# Mutating a nanobody against a bacterial acylphosphatase

The nanobody covered a surface of bacterial acylphosphatase formed by one side of a helix, the neighboring beta strands and an adjoining loop. Its center was hydrophobic, with charged side chains around the rim. All structures were modeled, so every effect on binding is a prediction rather than a measurement.

Target sequence: MRRCLKILVTGKVQAVGYRKYVQAQATQLDIEGTIQNINDGSVNILICGKSTNLDEFIDVLYKGTKGSKVENVLVEPLSQTKDFRGVFRIIGMGEE

Starting nanobody: EVQLVESGGGLVQAGGSLRLSCVASGIGASVDDMAWYRQPPGNERDWVATIFGRYKAEADSVKGRFTVSRDNAKNTLYLQMNSLEPEDTATYYCWDFGDGIWGQGTLVTVSS

Computed backbone of the complex, before any changes:
Amino acid sequence: MRRCLKILVTGKVQAVGYRKYVQAQATQLDIEGTIQNINDGSVNILICGKSTNLDEFIDVLYKGTKGSKVENVLVEPLSQTKDFRGVFRIIGMGEE
Amino acid sequence: EVQLVESGGGLVQAGGSLRLSCVASGIGASVDDMAWYRQPPGNERDWVATIFGRYKAEADSVKGRFTVSRDNAKNTLYLQMNSLEPEDTATYYCWDFGDGIWGQGTLVTVSS
Repeated sequence: MRRCLKILVTGKVQAVGYRKYVQAQATQLDIEGTIQNINDGSVNILICGKSTNLDEFIDVLYKGTKGSKVENVLVEPLSQTKDFRGVFRIIGMGEE
Repeated sequence: EVQLVESGGGLVQAGGSLRLSCVASGIGASVDDMAWYRQPPGNERDWVATIFGRYKAEADSVKGRFTVSRDNAKNTLYLQMNSLEPEDTATYYCWDFGDGIWGQGTLVTVSS
């Protein structure tokens, strides 16, 4: 069953290769969506995919990169389903 | 048709505790992927907690005080609310990922 999530990741998660790491993992898990650095230092993620693949993806978010320190992964329902056309994209500028 | 029914709300003094329940019924009902929201008086609905597969998360404003859980055998979602504050006063709703269905809500009033 396809589900859509809005995820906020807090901690030391910018300028540590986190967005590229997450993009590679999402692609491998057949998850579509976006990942974006937020001005407060957090990372916002919008995703859709099979429920079991999303479950595995949350593990990926906690694991992170060698340089990251994930404090919290806040998982909310995404109220509108979105079509990301099968691609997981990094949005916006910033280090990584 | 899936239906969600919340219960366990009421009037409680600040510092108190309540446990909310949300029973899912109907063909195809499950509590595998669920969320709690709340709507304070005169305000918009806010996300409170999510249970998604084996993962759960609570909003920062309630983390450490509220705990989401479920009992799959009873098709019931729970919200354990401890150390309640007047700011927690709201109508609490459960929501399911499957059909995007809301319950009718249960009112929680926290007095000082």

Numbering runs sequentially along each chain and follows no antibody scheme. Mutated residues belong to the binder, and the residues they contact belong to the target. Each round modified the best design so far, called the template.

## The helix face and central strands

Round 1 made Y55->H in CDR2, where tyrosine had rested against helix residues D55, I58 and Y62 and hydrogen-bonded to D59. The variant's predicted bond with the target was far stronger than the starting design's. Histidine hydrogen-bonded to both aspartates and still touched I58, while binder R54 gained contact with target D55. The smaller, polar ring probably suited this acidic patch better. This variant became the template.

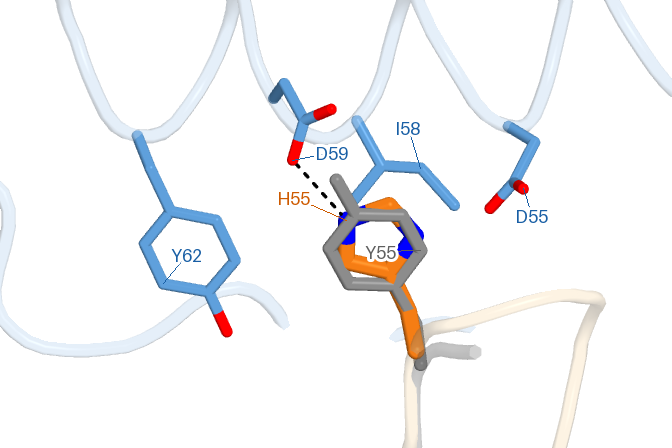
Y55->H beside target D55, I58, D59 and Y62, with the old side chain gray, the new one orange and target residues blue. In every panel, a dashed line is a polar contact in that particular model; a bond that most other predictions lack is treated as absent in the text.

Round 2 combined A35->W, F52->Q, W95->I and G98->Y. A35 and W95 had both touched P77, F52 had covered R3, L5, S51 and L54, and G98 had grazed R3. The binder's predicted hold loosened greatly, and no reliable pose emerged. Reshaping both partners of P77 while making position 52 polar may have spoiled the hydrophobic fit.

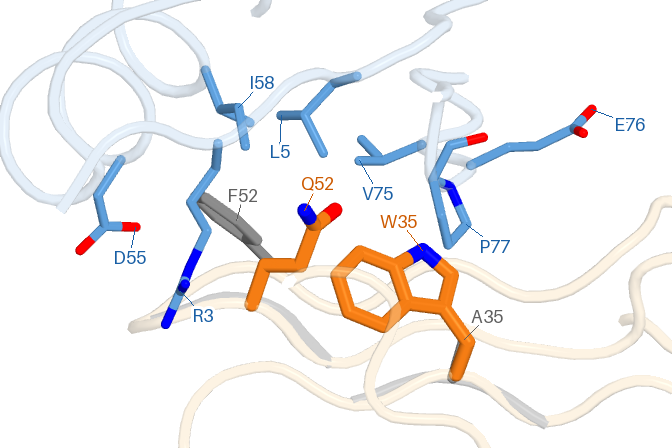
F52->Q and A35->W overlaid on the earlier pose, near target R3, L5, I58 and P77.

Round 3 made F97->I in CDR3, whose phenylalanine had spanned R3, L5 and P77. Next to the template, the variant was predicted to bind far worse. Isoleucine touched only P77, apparently too short to reach the other two in this setting.

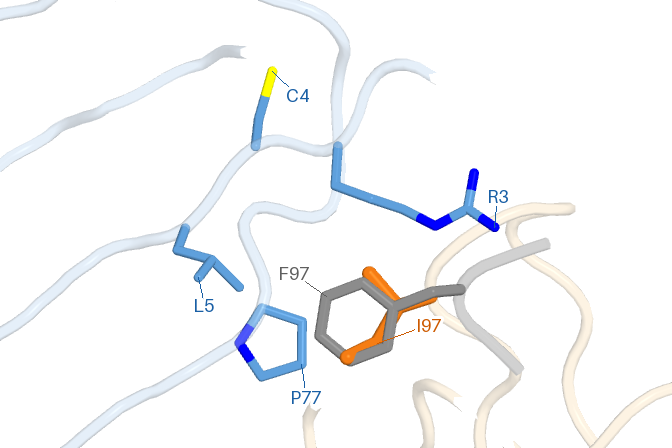
F97->I with target R3, L5 and P77.

Round 4 paired D33->F in CDR1 with R54->K in CDR2. D33 had formed a salt bridge with R3, and R54 with D55 and D59. The predicted effect was to weaken binding greatly. F33 lay against R3 and S51 without pairing charges, and K54 kept the bridge to D59 but not D55. Lost charge pairing was a plausible cause, though neither mutation was isolated.

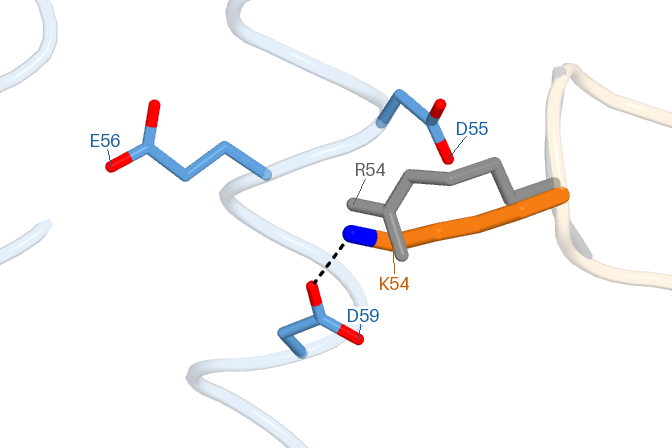
R54->K with target D55, E56 and D59.

## The strand and loop under CDR3

Round 5 introduced F97->H and G98->T, replacing the ring over R3, L5 and P77 and the glycine at the edge of R3. Incorporating them reduced predicted affinity. H97 kept R3 and P77 and hydrogen-bonded to the L78 backbone, and T98 hydrogen-bonded to R3. These bonds apparently did not offset the lost contact with L5 and small changes in packing nearby.

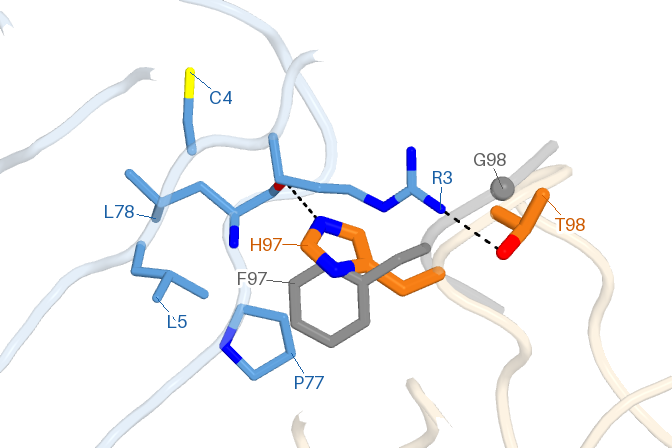
F97->H and G98->T with target R3, L5, P77 and L78.

Round 6 combined F52->L, G53->S, F97->Y and G98->V. Both phenylalanines had contacted R3 and L5, while the glycines had brushed D55 and R3, respectively. Following these mutations, the modeled complex was far less stable, with no dependable pose. Side chains in place of the glycines may have crowded the interface or restricted the loops.

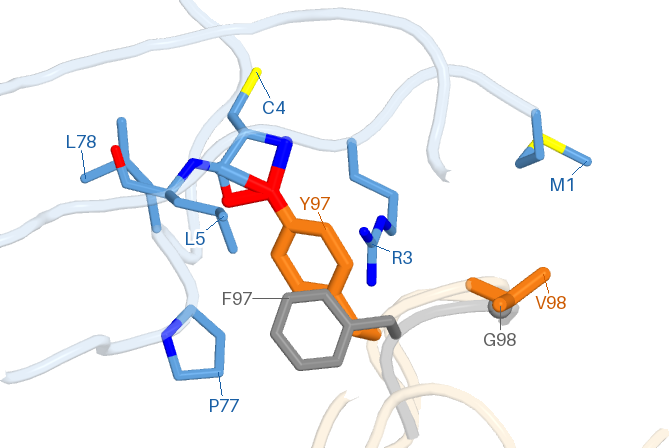
F97->Y and G98->V with target R3, L5, P77 and L78.

Round 7 made D33->L, R54->K, F97->W and G98->I, altering the salt bridges to R3, D55 and D59 and the CDR3 segment over R3, L5 and P77. The computed bond with the target was far weaker than the template's, and the binder could not be placed confidently. R3 may have suffered from losing its acidic partner while gaining bulkier neighbors.

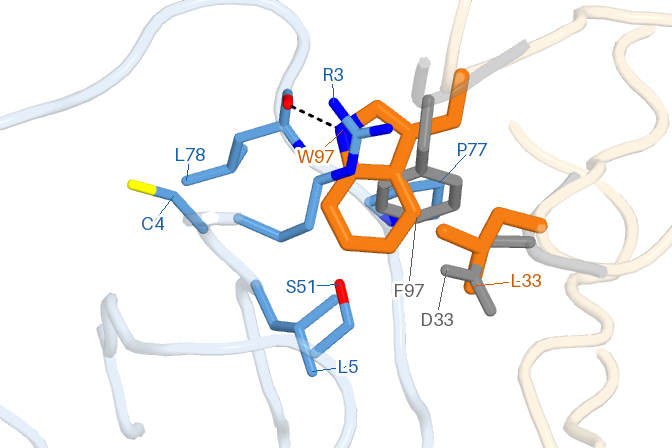
F97->W and D33->L with target R3, L5, S51 and P77.

## Polar contacts and hydrophobic packing across the center

Round 8 made D33->Y, T50->K, G53->K and H55->F. D33 had paired with R3, T50 had hydrogen-bonded to the V75 backbone, G53 had skimmed D55, and H55 had hydrogen-bonded to D55 and D59. The expected hold loosened sharply, leaving the pose uncertain. Phenylalanine cannot make histidine's hydrogen bonds, and lysine was probably a poor fit against V75.

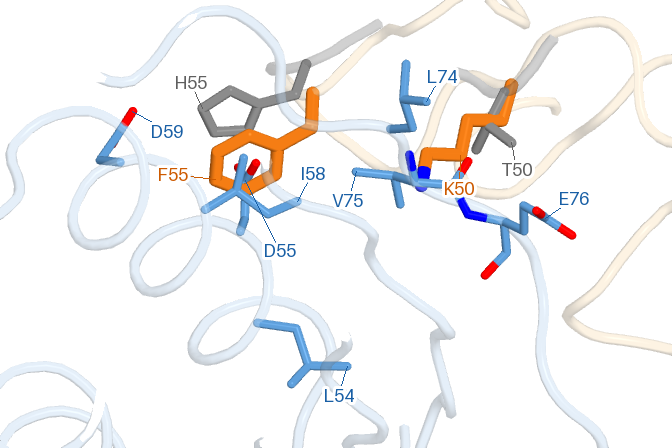
T50->K and H55->F overlaid on the earlier pose, near target D55, I58, D59 and V75.

Round 9 paired G53->A, at the margin of D55, with F97->L, over R3, L5 and P77. Compared with the template, the variant bound far worse in the prediction and had no trustworthy pose. Either leucine's shorter reach or the added methyl group at position 53 could have been responsible.

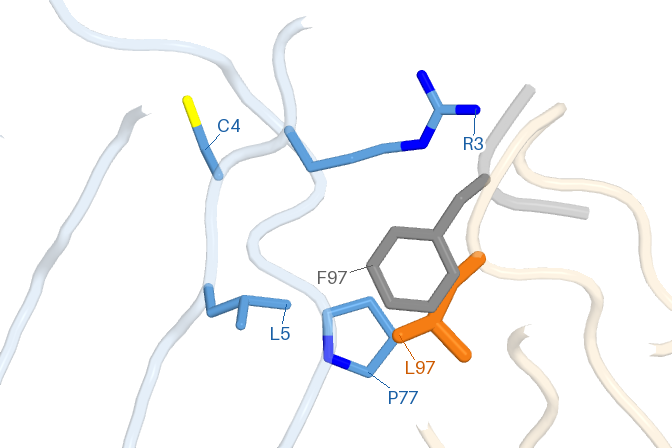
F97->L with target R3, L5 and P77.

Round 10 made F97->S alone, at the same site over R3, L5 and P77. Its computed effect was a large weakening of binding. Serine only grazed R3 and P77, and binder Y37 exchanged its P77 contact for a hydrogen bond to E76. So small a polar side chain probably left the hydrophobic patch uncovered.

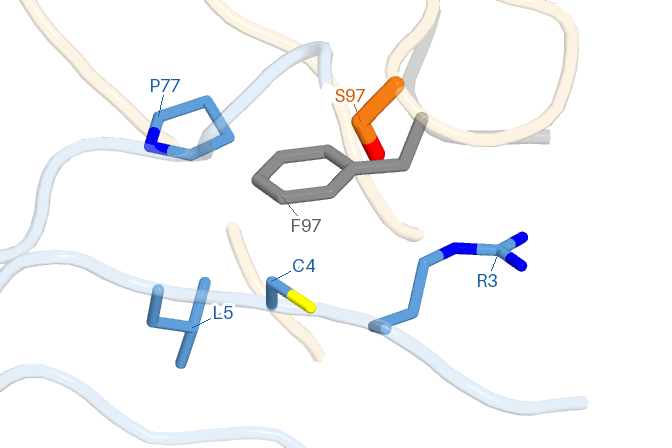
F97->S with target R3, L5 and P77.

Round 11 paired R54->K with E58->Y in CDR2. R54 had bridged to D55 and D59, and E58 had barely reached L74. Incorporating the pair boosted predicted affinity. K54 kept both bridges, while Y58 only brushed N72 and L74. Binder W47 and H55 gained hydrogen bonds to the V75 and D55 backbones, respectively, and binder F52 reached I58. The gain may have come from better overall seating and could not be assigned to either mutation. Both entered the template.

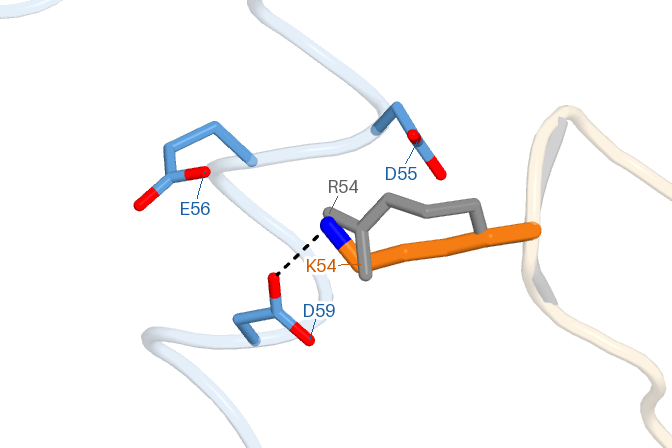
R54->K with target D55, E56 and D59.

Round 12 made F97->I in the new template, where F97 had touched R3, L5, E76 and P77 and its backbone had hydrogen-bonded to Q80. Following the mutation, the complex was predicted to be less stable. Isoleucine again contacted only P77, and binder F52 lost I58, suggesting that packing at positions 52 and 97 was linked.

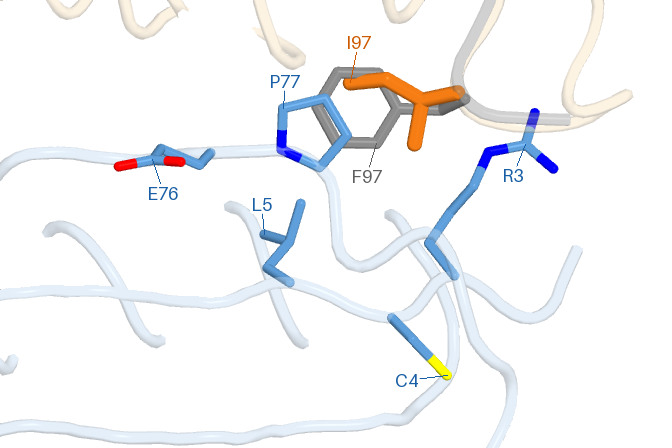
F97->I with target R3, L5, E76 and P77.

## The span from helix to strand edge and loop

Round 13 combined D33->G, F52->Q, G98->L and D99->Q. D33 had paired with R3, F52 had reached from R3 and L5 to the helix, and G98 and D99 had grazed Q80, with G98 also near R3. The variant's modeled bond with the target was far weaker than the template's. The pose shifted: Q52 hydrogen-bonded to D55 and D59, L98 lay against L54 and D55, and G33 made no lasting contact. Losing the salt bridge and the ring over L5 probably let the binder slide.

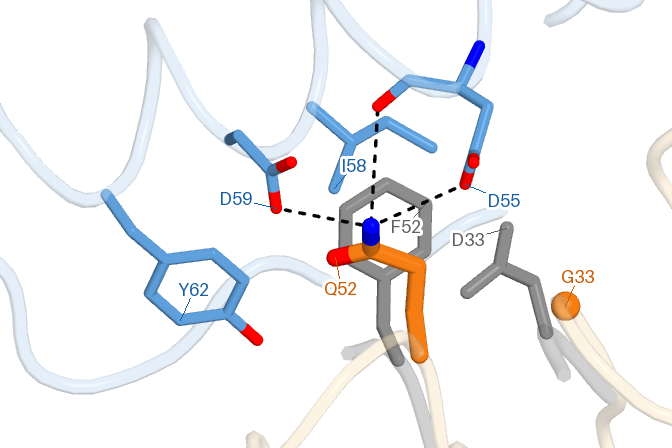
F52->Q and D33->G, with the old binder overlaid on the new pose, near target D55, I58, D59 and Y62.

Round 14 made A57->S in CDR2 and D99->E in CDR3. A57 had rested on V75, and D99 had barely met Q80. The predicted hold was essentially unchanged. S57 hydrogen-bonded to the backbone of V73 and V75, and E99 made no steady contact. The gains were perhaps canceled by lost hydrogen bonds from binder W47 to V75 and binder D60 to N72. The template was retained.

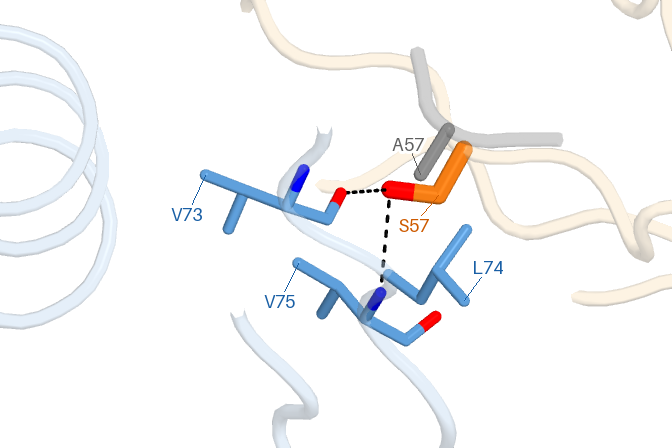
A57->S with target V73, L74 and V75.

Round 15 combined D33->F, F52->L, A57->W and F97->L, replacing the partner of R3, both rings over L5 and the alanine on V75. Next to the template, the variant was expected to bind far worse, and its pose was unresolved. Tryptophan may have been too large for the strand edge, and the salt bridge to R3 was no longer possible.

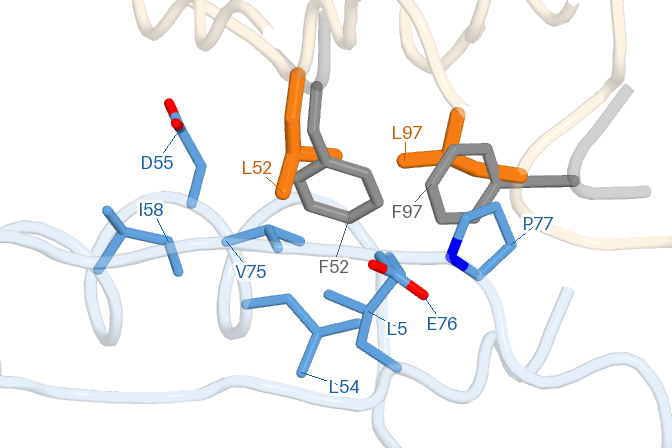
F52->L and F97->L with target L5, L54, I58 and P77.

Round 16 combined F52->V, A57->S, F97->I and G100->R. The phenylalanines had shared R3 and L5, A57 had touched V75, and G100 in CDR3 had made no steady contact. The predicted effect was to strengthen binding. V52 touched L5 and I58, S57 hydrogen-bonded to the V73 and V75 backbone, and I97 now reached R3 and L5 as well as P77. R100 hydrogen-bonded to the backbone of L78 and S79 and lay along Q80 and T81.

Shrinking both rings together may have let the binder settle closer, while arginine extended the interface onto the loop. No single mutation could be credited, and all four entered the template.

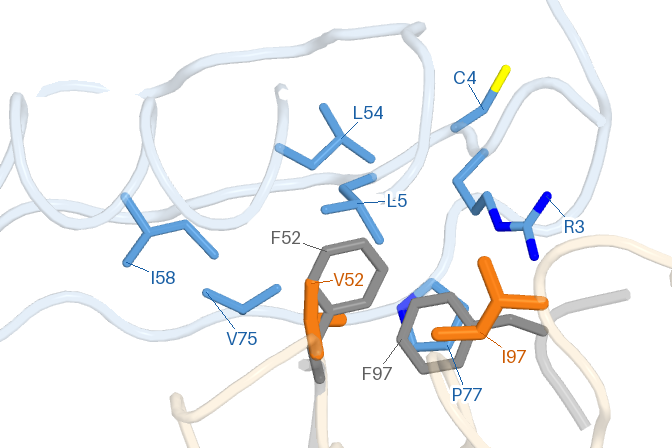
F52->V and F97->I with target R3, L5, I58 and P77.

Round 17 made G53->W, H55->Q, S57->A and D99->S. G53 had skimmed D55, H55 had hydrogen-bonded to D55 and D59, S57 had bonded to the strand edge, and D99 had grazed M1. Incorporating these mutations greatly reduced predicted affinity. The binder adopted a different pose, with W53 against K6, I7, L8, L74 and E76, and Q55 and A57 against I38. Tryptophan probably could not fit beside the helix, and hydrogen bonds that had positioned CDR2 were gone.

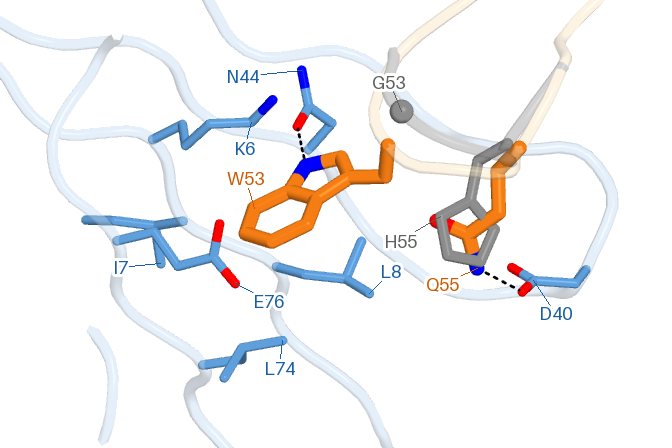
H55->Q and G53->W, with the old binder overlaid on the new pose, near target K6, L8, D40 and L74.

Round 18 made I97->R, where isoleucine had covered R3, L5 and P77. Following the mutation, the computed complex was far less stable and had no reliable pose. Arginine likely placed a positive charge on a hydrophobic patch, next to the like charge of target R3.

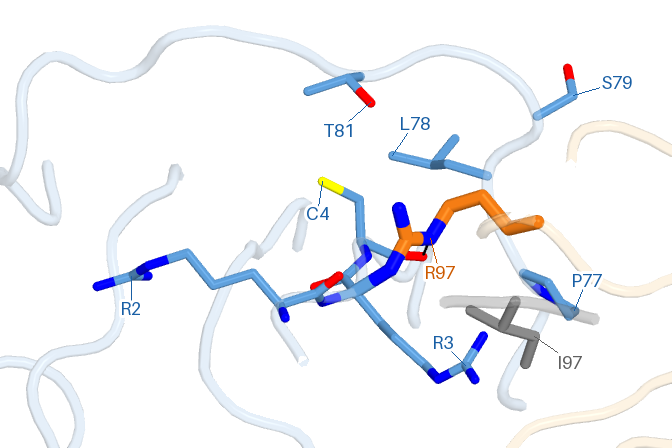
I97->R with target R3, P77 and L78.

Round 19 made V52->Q, where valine had touched L5 and I58. The variant's predicted bond with the target was weaker than the template's. Glutamine kept both contacts, but binder K54 lost its salt bridge to D55. A polar amide probably suited these hydrophobic partners less well and may have disturbed the neighboring lysine.

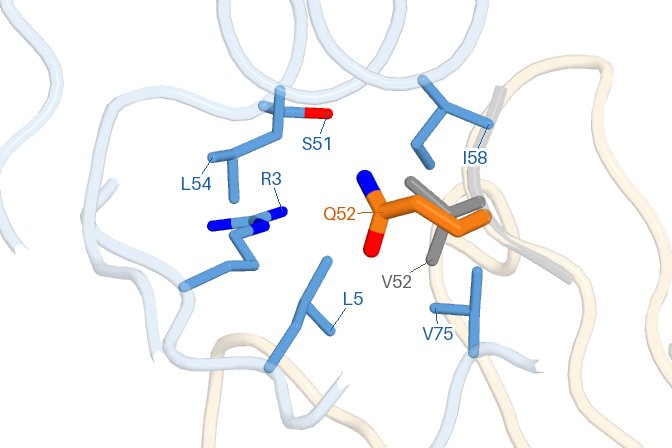
V52->Q with target L5, L54 and I58.

## The whole interface

The best design came from round 16 and carried F52->V, R54->K, Y55->H, A57->S, E58->Y, F97->I and G100->R. Its interface was modeled with confidence, and it was predicted to bind far better than the starting nanobody.

Final nanobody: EVQLVESGGGLVQAGGSLRLSCVASGIGASVDDMAWYRQPPGNERDWVATIVGKHKSYADSVKGRFTVSRDNAKNTLYLQMNSLEPEDTATYYCWDIGDRIWGQGTLVTVSS

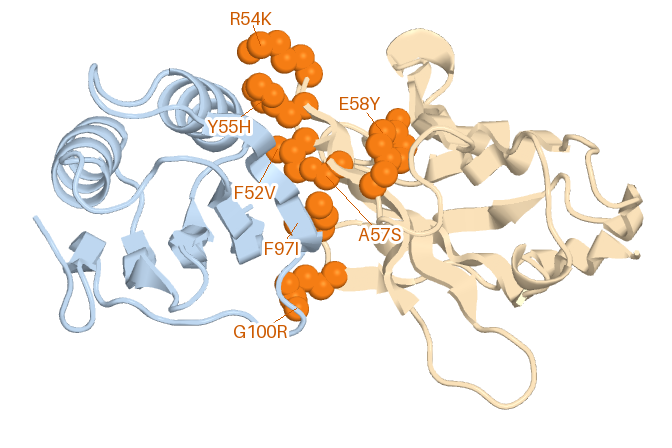
The final complex, with the target pale blue, the binder pale orange and side chains that differ from the start as orange spheres.

The predictions favored hydrophobic cover for target L5, I58 and P77, supplied by binder positions 52 and 97, with A35, Y37 and W95 also around P77. Size depended on context: isoleucine at 97 was unfavorable as a single mutation but worked in a design that also carried V52, S57 and R100.

At the rim, they favored complementary charges and hydrogen bonds. Target D55 and D59 were met by a basic residue at binder position 54 and by histidine at 55, the only gain traced to a single mutation. Target R3 paired with binder D33. The backbone of target V73 and V75 accepted the small hydroxyl side chains of binder T50 and S57, and the loop from L78 to T81 accommodated binder R100, although these contributions were not isolated.

The predictions disfavored serine or arginine at binder position 97, and glutamine in place of valine at 52. Every variant that replaced binder D33, G53 or G98 also fared worse, but always with other mutations present, so the case for keeping that aspartate and those glycines was less certain.